The target is a DUF7668 domain-containing protein from the Microgenomates group, and the sequence shown may be just one domain of it.

Target sequence: MDNQTFEQIKKATREVEIALVNGDYISVDSSARKSRLTGEEIKNAIDKYGGKLSLSPESTYNNIYTIEIENSNPKAWAVDLDLWTNGKLSDLTAQLTVVAEERGFIGLIDDIHVL

Its binding site combines helices with neighboring loops, and is engaged here by an antibody Fv.

Starting design: VH: QVQLVQSGAEVKKPGSSVKVSCKASGYTFSVFVLHWVRQAPGQGLEWIGYIIPGNGNAEYNQKFKDKATITADESTNTAYMELSSLRSEDTAVYYCARETLGLDYWGQGTLVTVSS VL: DIQMTQSPSTLSASVGDRVTITCSASSSVFFLHWYQQKPGKAPKLLIYTADSLQSGVPARFSGSGSGTEFTLTISSLQPDDFATYYCHQADSTPYTFGQGTKVEVK

Predicted complex (target, then binder):
Amino acid sequence: MDNQTFEQIKKATREVEIALVNGDYISVDSSARKSRLTGEEIKNAIDKYGGKLSLSPESTYNNIYTIEIENSNPKAWAVDLDLWTNGKLSDLTAQLTVVAEERGFIGLIDDIHVL
Amino acid sequence: QVQLVQSGAEVKKPGSSVKVSCKASGYTFSVFVLHWVRQAPGQGLEWIGYIIPGNGNAEYNQKFKDKATITADESTNTAYMELSSLRSEDTAVYYCARETLGLDYWGQGTLVTVSS
Amino acid sequence: DIQMTQSPSTLSASVGDRVTITCSASSSVFFLHWYQQKPGKAPKLLIYTADSLQSGVPARFSGSGSGTEFTLTISSLQPDDFATYYCHQADSTPYTFGQGTKVEVK
Repeated sequence: MDNQTFEQIKKATREVEIALVNGDYISVDSSARKSRLTGEEIKNAIDKYGGKLSLSPESTYNNIYTIEIENSNPKAWAVDLDLWTNGKLSDLTAQLTVVAEERGFIGLIDDIHVL
Repeated sequence: QVQLVQSGAEVKKPGSSVKVSCKASGYTFSVFVLHWVRQAPGQGLEWIGYIIPGNGNAEYNQKFKDKATITADESTNTAYMELSSLRSEDTAVYYCARETLGLDYWGQGTLVTVSS
Repeated sequence: DIQMTQSPSTLSASVGDRVTITCSASSSVFFLHWYQQKPGKAPKLLIYTADSLQSGVPARFSGSGSGTEFTLTISSLQPDDFATYYCHQADSTPYTFGQGTKVEVK
């Protein structure tokens, strides 16, 4: 995967993380984009886990887990965003599909679960 | 409205210590990374470290690992940085800053002057 | 450690000039940010992630670049823009800043 593509994946993933940390579940949900989860489902998954989401330091993005989805059109990648709670890395994970759309890469939330 | 308000200027003798405070308001203090950055007179910006206030874990620039101690108090929404074994080279303005995408809000700075 | 090198260190310009400041990183950087600092004041975020304009920053400021080479441009310099500008990387610790570029009156 080339460096420019990985940069766009990080950008889309960080956008999703910031929305979640701010409690803005609507901007990243099934109604605002092609995510699988509604804002209520996103909120419930986070609330059930407990604690407060924290924004990760920017330096943690060099190691985000990314797999290219074969034969995707438009091109897409599966991304695991490991969420931070109460100021530390947790086992709560947002599974994303990042899609290379014409206007830019967009992160879609497929699921939020404990690893 | 996000605000970071720092403690006032300090004049210290070599060998002493100082504790600088940074009081946050207008956002959820515990969930955002807070950084300390210094600027010696006439010089550029230098990163000291950060803290994630929710659990008190701090990360340091190796250069400052034995110089600076960064802590946070969630009950007062205040971060602290203590500098130990002060030397004249530690004379600088010290800033706190919040990270989201970049350091989007900064404190006004605290001048620490170390002189005999 | 990722070293950030700015060019030029000092730039003399007149109101209305197009100003270009460059930042070179010793390795590839994504979280590349630009700050403005006036004497006696804290830095102010202008551009985040290379090319995104921070809220409240005038549209005459723009950023470009990727990988190791980045540019801050002021399309038509205003009196308020005489200041020192810093690039900053947040890809790996220690976070590092460029040495600064002072934009001063010609």

Residues are numbered sequentially along each chain. The structures and binding effects described here are all computed, not measured.

One helical face of the target offers Lys11, Arg14, Ile18 and Val21. Beside it, a loop runs through Leu55 and Pro57 into helical Glu58 and Ser59, while another loop carries Trp84 and Gly87. Each trial changes the baseline, meaning the best design so far, and is compared with it.

Trial 1. Heavy-chain Leu101, in CDR-H3, rests against target Arg14 and Ile18. What follows from changing Leu101 to Val?

Result: Predicted binding is about the same, and the baseline keeps Leu. Val only grazes target Arg14, Ile18 and Glu58, which suggests that Leu's closer contact adds little.

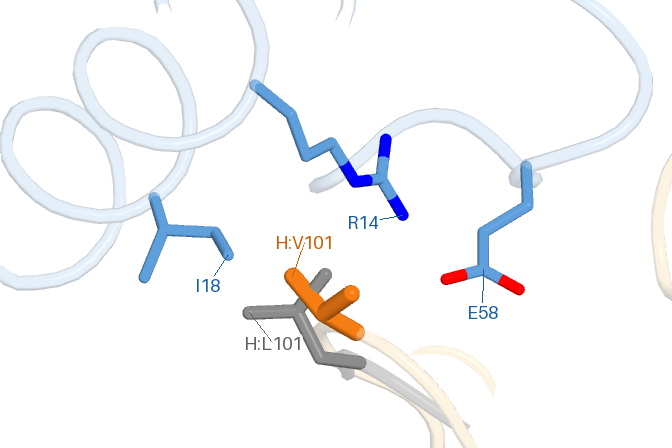
Heavy-chain Leu101 to Val, with the old side chain in gray, the new one in orange, and target Arg14, Ile18 and Glu58 in blue. Only one of the repeated predictions is pictured each time, with dashes for its possible hydrogen bonds; only those that persist from model to model count as bonds in the text.

Trial 2. In CDR-H2, heavy-chain Ile52 lies against target Pro57, Trp84 and Gly87. How does Ile52 to Lys fare?

Result: The calculation strongly disfavors it, and Ile stays. No reliable pose emerges. A likely cause is the cost of drawing a charged group out of water and onto a largely nonpolar patch.

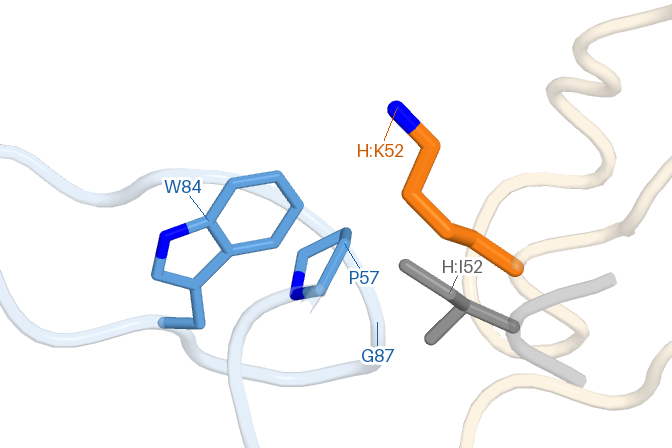
Heavy-chain Ile52 to Lys, with target Pro57, Trp84 and Gly87.

Trial 3. Light-chain Ala90, in CDR-L3, touches target Glu58 and shares a backbone-to-backbone hydrogen bond with target Ser59. What does Ala90 to Val do?

Result: The variant is predicted to bind worse and is dropped. Its placement is uncertain, but Val branches close to the backbone and may crowd a spot that accommodates Ala's methyl group.

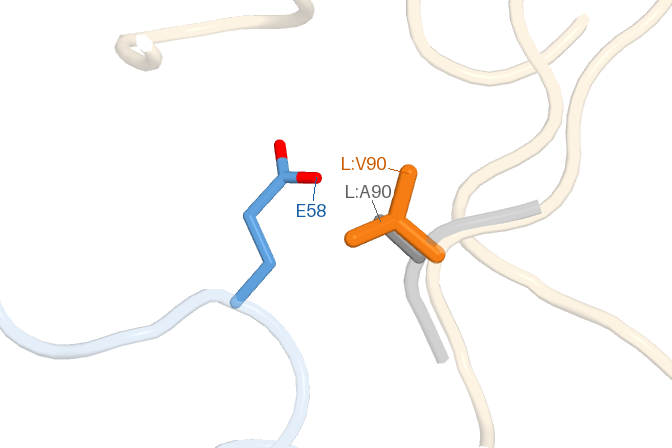
Light-chain Ala90 to Val, beside target Glu58.

Trial 4. Heavy-chain Ile52 still covers target Pro57, Trp84 and Gly87. What is the effect of Ile52 to Leu?

Result: This design is predicted to bind better and becomes the baseline. Leu meets the same target residues, so the contacts alone do not explain the gain. Moving the branch one carbon outward may let an equally large nonpolar side chain fit the patch more comfortably.

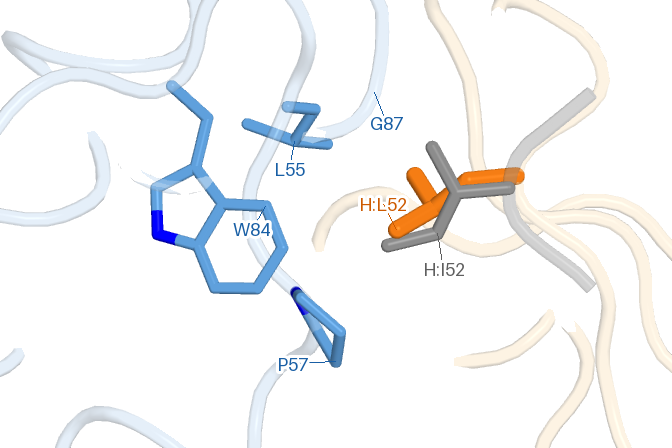
Heavy-chain Ile52 to Leu, with target Leu55, Pro57, Trp84 and Gly87.

Trial 5. With heavy-chain Leu52 now against target Pro57, Trp84 and Gly87, how does Leu52 to Ser compare?

Result: The change is computed to be unfavorable, so Leu remains. The variant cannot be placed with confidence. Small, polar Ser probably leaves the proline and tryptophan rings poorly covered, consistent with a preference for nonpolar bulk here.

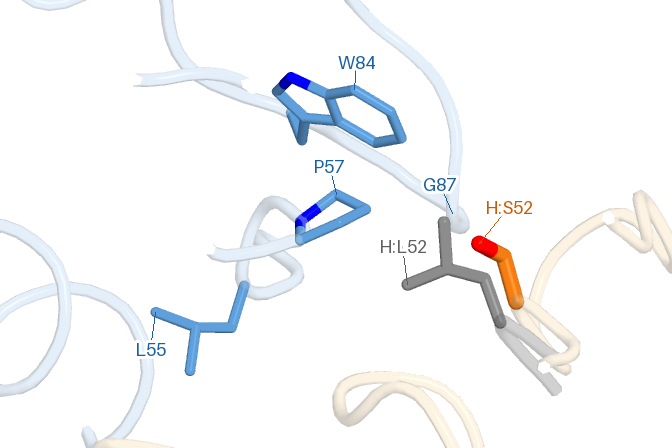
Heavy-chain Leu52 to Ser, with target Leu55, Pro57, Trp84 and Gly87.

Trial 6. Heavy-chain Asn55, in CDR-H2, hydrogen-bonds to the backbone of target Gly87 and leans on both Gly87 and Lys88. What comes of Asn55 to Ser?

Result: The calculation strongly favors it, and Ser joins the baseline. The hydrogen bond and packing with target Gly87 persist, the Lys88 contact goes, and a backbone-to-backbone hydrogen bond forms with target Asn86. Elsewhere, heavy-chain Glu99 gains contact with target Pro57. The shorter side chain plausibly lets the two loops approach closely enough for their backbones to pair.

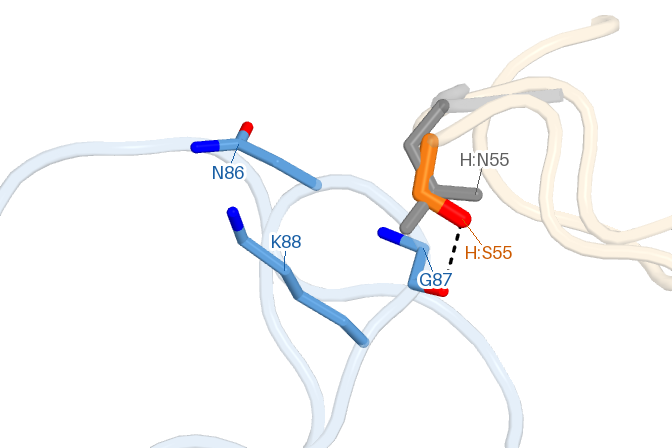
Heavy-chain Asn55 to Ser, with target Asn86, Gly87 and Lys88.

Trial 7. Light-chain Ser28, in CDR-L1, just brushes target Asn3. How does Ser28 to Thr fare?

Result: The change is computed to be roughly neutral and is not kept. Thr makes the same glancing contact, so its extra methyl group probably finds little to rest on.

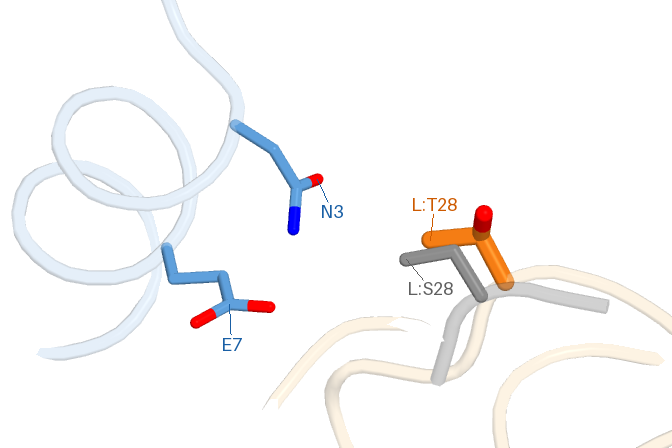
Light-chain Ser28 to Thr, with target Asn3 and Glu7.

Trial 8. Light-chain Ala90 sits against target Glu58, its backbone bonded to that of target Ser59. What happens with Ala90 to Phe?

Result: The variant is predicted to bind far worse, and Ala stays. Phe still touches target Glu58, but the bond to Ser59 disappears. Heavy-chain Phe32 also loses target Leu55, while heavy-chain Leu52 and Glu99 both lose target Pro57. The ring appears to act as a wedge, disturbing even the other antibody chain's contacts.

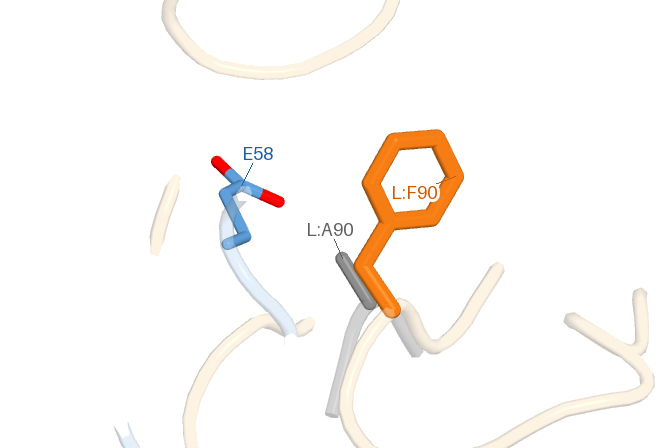
Light-chain Ala90 to Phe, beside target Glu58.

Trial 9. Heavy-chain Glu99, in CDR-H3, forms a salt bridge with target Arg14 and touches target Pro57 and Glu58. It hydrogen-bonds to the Glu58 backbone while lying near that residue's negative charge. What does Glu99 to Lys do?

Result: It is computed to be highly unfavorable, and Glu is retained. There is no dependable pose to inspect. Charge reversal presumably turns attraction to target Arg14 into repulsion, outweighing any benefit near target Glu58.

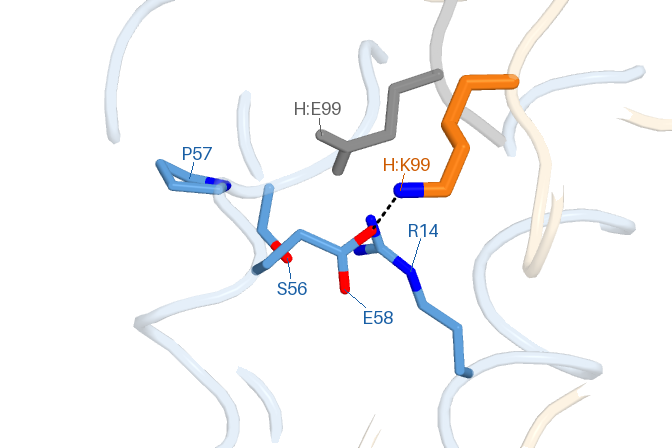
Heavy-chain Glu99 to Lys, with target Arg14, Ser56, Pro57 and Glu58.

Trial 10. Light-chain Ala90 adjoins the acidic target Glu58 and pairs with the backbone of target Ser59. How does Ala90 to Lys compare?

Result: The calculation disfavors it, leaving the baseline as it is. Lys keeps both interactions and adds a salt bridge to target Glu58. However, light-chain Tyr95 loses its hydrogen bond to the target Ser59 backbone, and heavy-chain Glu99 loses target Pro57. As with Val and Phe, bulk seems to be the problem, and a complementary charge does not repay the cost.

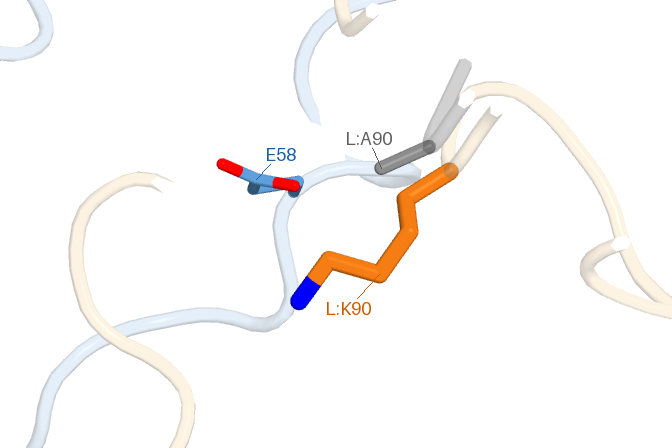
Light-chain Ala90 to Lys, beside target Glu58.

Trial 11. Light-chain Ser28 makes a faint contact with target Asn3. What follows from Ser28 to Gly?

Result: Predicted binding hardly moves, and Ser stays. Gly has no persistent contact with the target. Since neither enlarging nor removing the side chain matters much, this position probably contributes little.

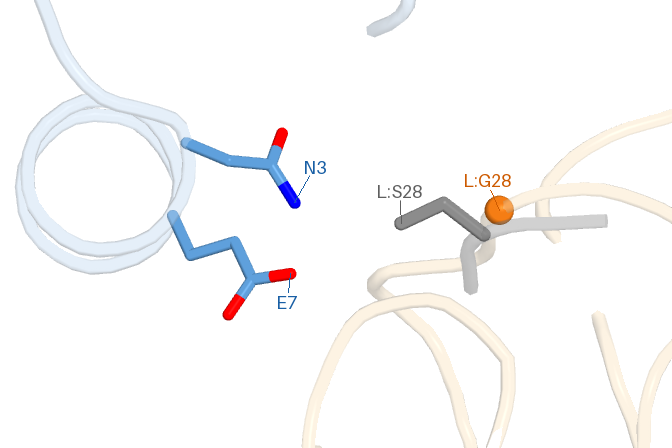
Light-chain Ser28 to Gly, with target Asn3 and Glu7.

Trial 12. Heavy-chain Gly102, in CDR-H3, hydrogen-bonds through its backbone to target Glu58. What is the effect of Gly102 to Arg?

Result: The design is predicted to bind much worse and is set aside, with no trustworthy pose. Although Arg could in principle pair with target Glu58, the backbone's close approach may depend on Gly's lack of a side chain or on its unusual freedom to bend.

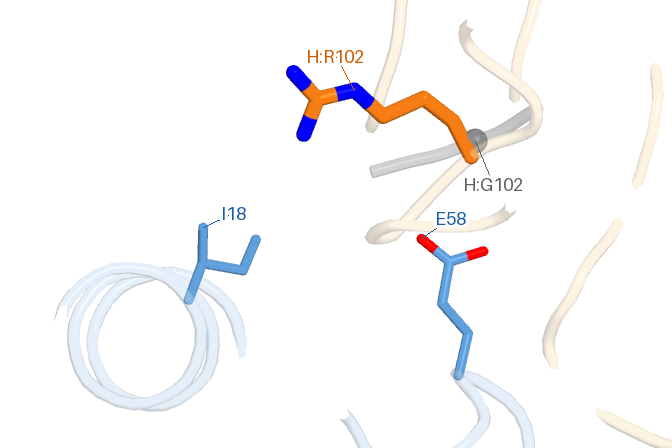
Heavy-chain Gly102 to Arg, laid onto the baseline's pose, with target Ile18 and Glu58.

Trial 13. Heavy-chain Glu99 pairs with target Arg14, touches target Pro57 and bonds to the backbone of target Glu58. How does Glu99 to Arg fare?

Result: It is heavily disfavored by the calculation, so Glu remains. The new contacts cannot be established. Both positive replacements fare poorly, which supports the inference that pairing with target Arg14 matters more than avoiding the like charge of target Glu58.

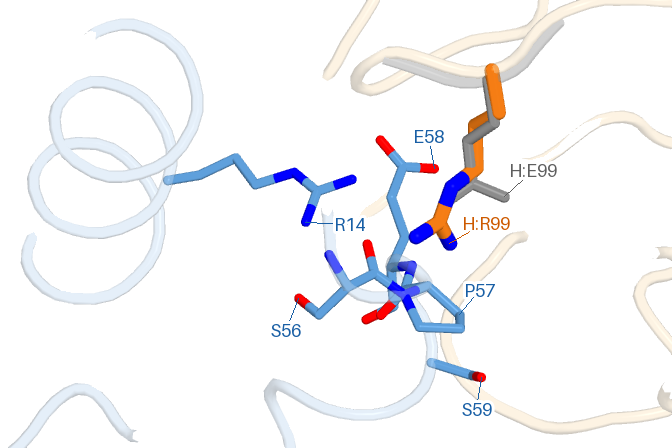
Heavy-chain Glu99 to Arg, laid onto the baseline's pose, with target Arg14, Pro57, Glu58 and Ser59.

Trial 14. Heavy-chain Val33, in CDR-H1, presses against target Pro57. What comes of Val33 to Ile?

Result: The change is computed to be unfavorable and is not adopted. Ile keeps the contact with target Pro57, but heavy-chain Leu52 and Glu99 both lose theirs. One added carbon may be enough to push the proline away from its other partners.

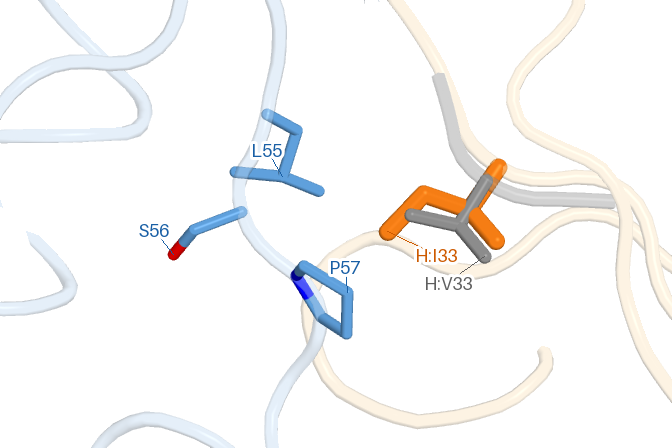
Heavy-chain Val33 to Ile, with target Leu55, Ser56 and Pro57.

Trial 15. Heavy-chain Thr28, in CDR-H1, skims target Lys52. What does Thr28 to Leu do?

Result: The calculation shows no clear preference, and Thr stays. Leu also only skims target Lys52, so the larger side chain probably buries little extra surface. Heavy-chain Glu99 loses its contact with target Pro57, suggesting that this loss alone need not be costly.

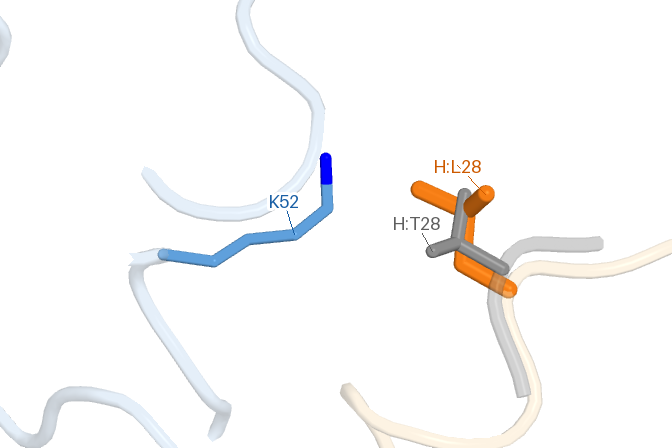
Heavy-chain Thr28 to Leu, beside target Lys52.

Trial 16. Heavy-chain Leu101 meets the target helix at Arg14 and Ile18. How does Leu101 to Phe compare?

Result: The variant is predicted to bind better and becomes the baseline. Phe retains both contacts and also reaches target Lys11 and Glu15. Its broad ring likely covers more of the helix, where even charged residues offer nonpolar stretches of side chain. Val and Leu may perform alike because neither spans this wider surface.

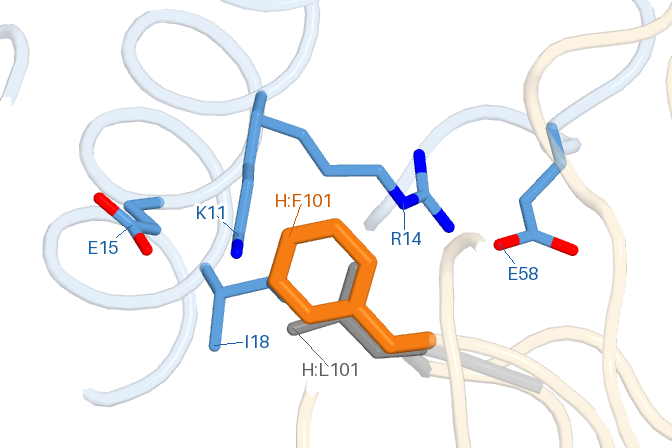
Heavy-chain Leu101 to Phe, with target Lys11, Arg14, Glu15 and Ile18.

Trial 17. Heavy-chain Val31, in CDR-H1, contacts target Val21, Lys52, Leu53 and Ser54, and its backbone hydrogen-bonds to that of target Leu55. What happens with Val31 to Asn?

Result: Binding is predicted to be much the same, and Val is kept. Asn preserves the contact with target Val21 and the backbone bond but gives up the rest, so the retained interactions may be the ones that count.

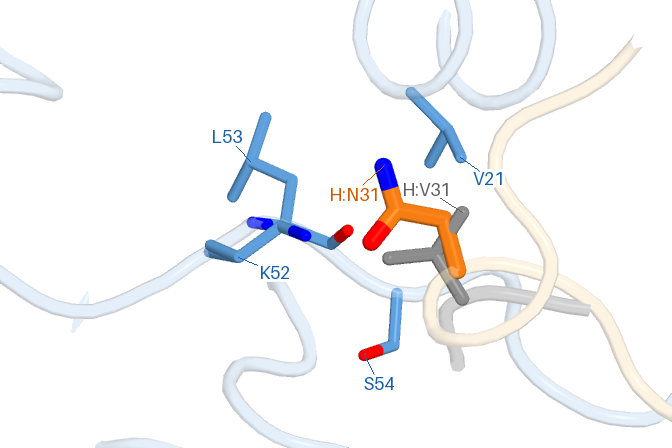
Heavy-chain Val31 to Asn, with target Val21, Lys52, Leu53 and Ser54.

The best design overall carries three heavy-chain changes: Ile52 to Leu, Asn55 to Ser and Leu101 to Phe. It is predicted to bind far better than the starting design, and its interface is modelled with confidence.

Final design: VH: QVQLVQSGAEVKKPGSSVKVSCKASGYTFSVFVLHWVRQAPGQGLEWIGYILPGSGNAEYNQKFKDKATITADESTNTAYMELSSLRSEDTAVYYCARETFGLDYWGQGTLVTVSS VL: DIQMTQSPSTLSASVGDRVTITCSASSSVFFLHWYQQKPGKAPKLLIYTADSLQSGVPARFSGSGSGTEFTLTISSLQPDDFATYYCHQADSTPYTFGQGTKVEVK

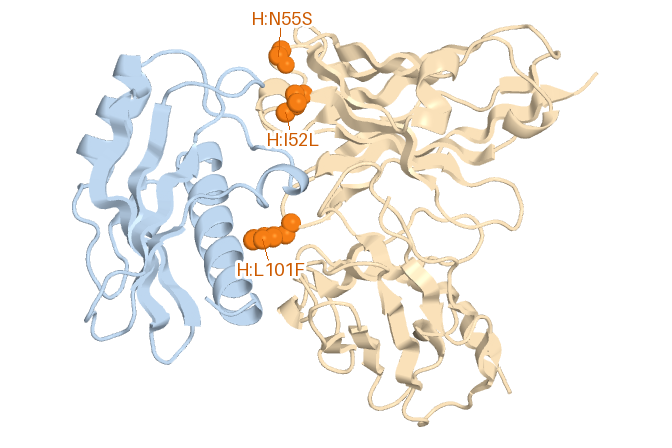
The whole final complex, with the target in pale blue, the binder in pale orange and the side chains that differ from the start as orange spheres.

Against this target, the predictions favor a close fit around its Pro57, Glu58 and Ser59. That means Val rather than Ile at heavy-chain 33, Gly at heavy-chain 102, a small Ala at light-chain 90, and an acidic heavy-chain Glu99 to pair with target Arg14. Heavy-chain Tyr50 and light-chain Phe31, His33 and Tyr95 also line this stretch in the model, though no trial changes them.

On either side, the predictions favor nonpolar Leu at heavy-chain 52 against target Pro57 and Trp84, short Ser at heavy-chain 55 beside target Asn86 and Gly87, and aromatic Phe at heavy-chain 101 across the helix. Position 28 of either chain and heavy-chain 31 tolerate the replacements tried without a computed gain. The predictions argue against charged or small polar side chains at heavy-chain 52, positive charge at heavy-chain 99, and added bulk around target Pro57 and Glu58, even when that bulk brings a salt bridge.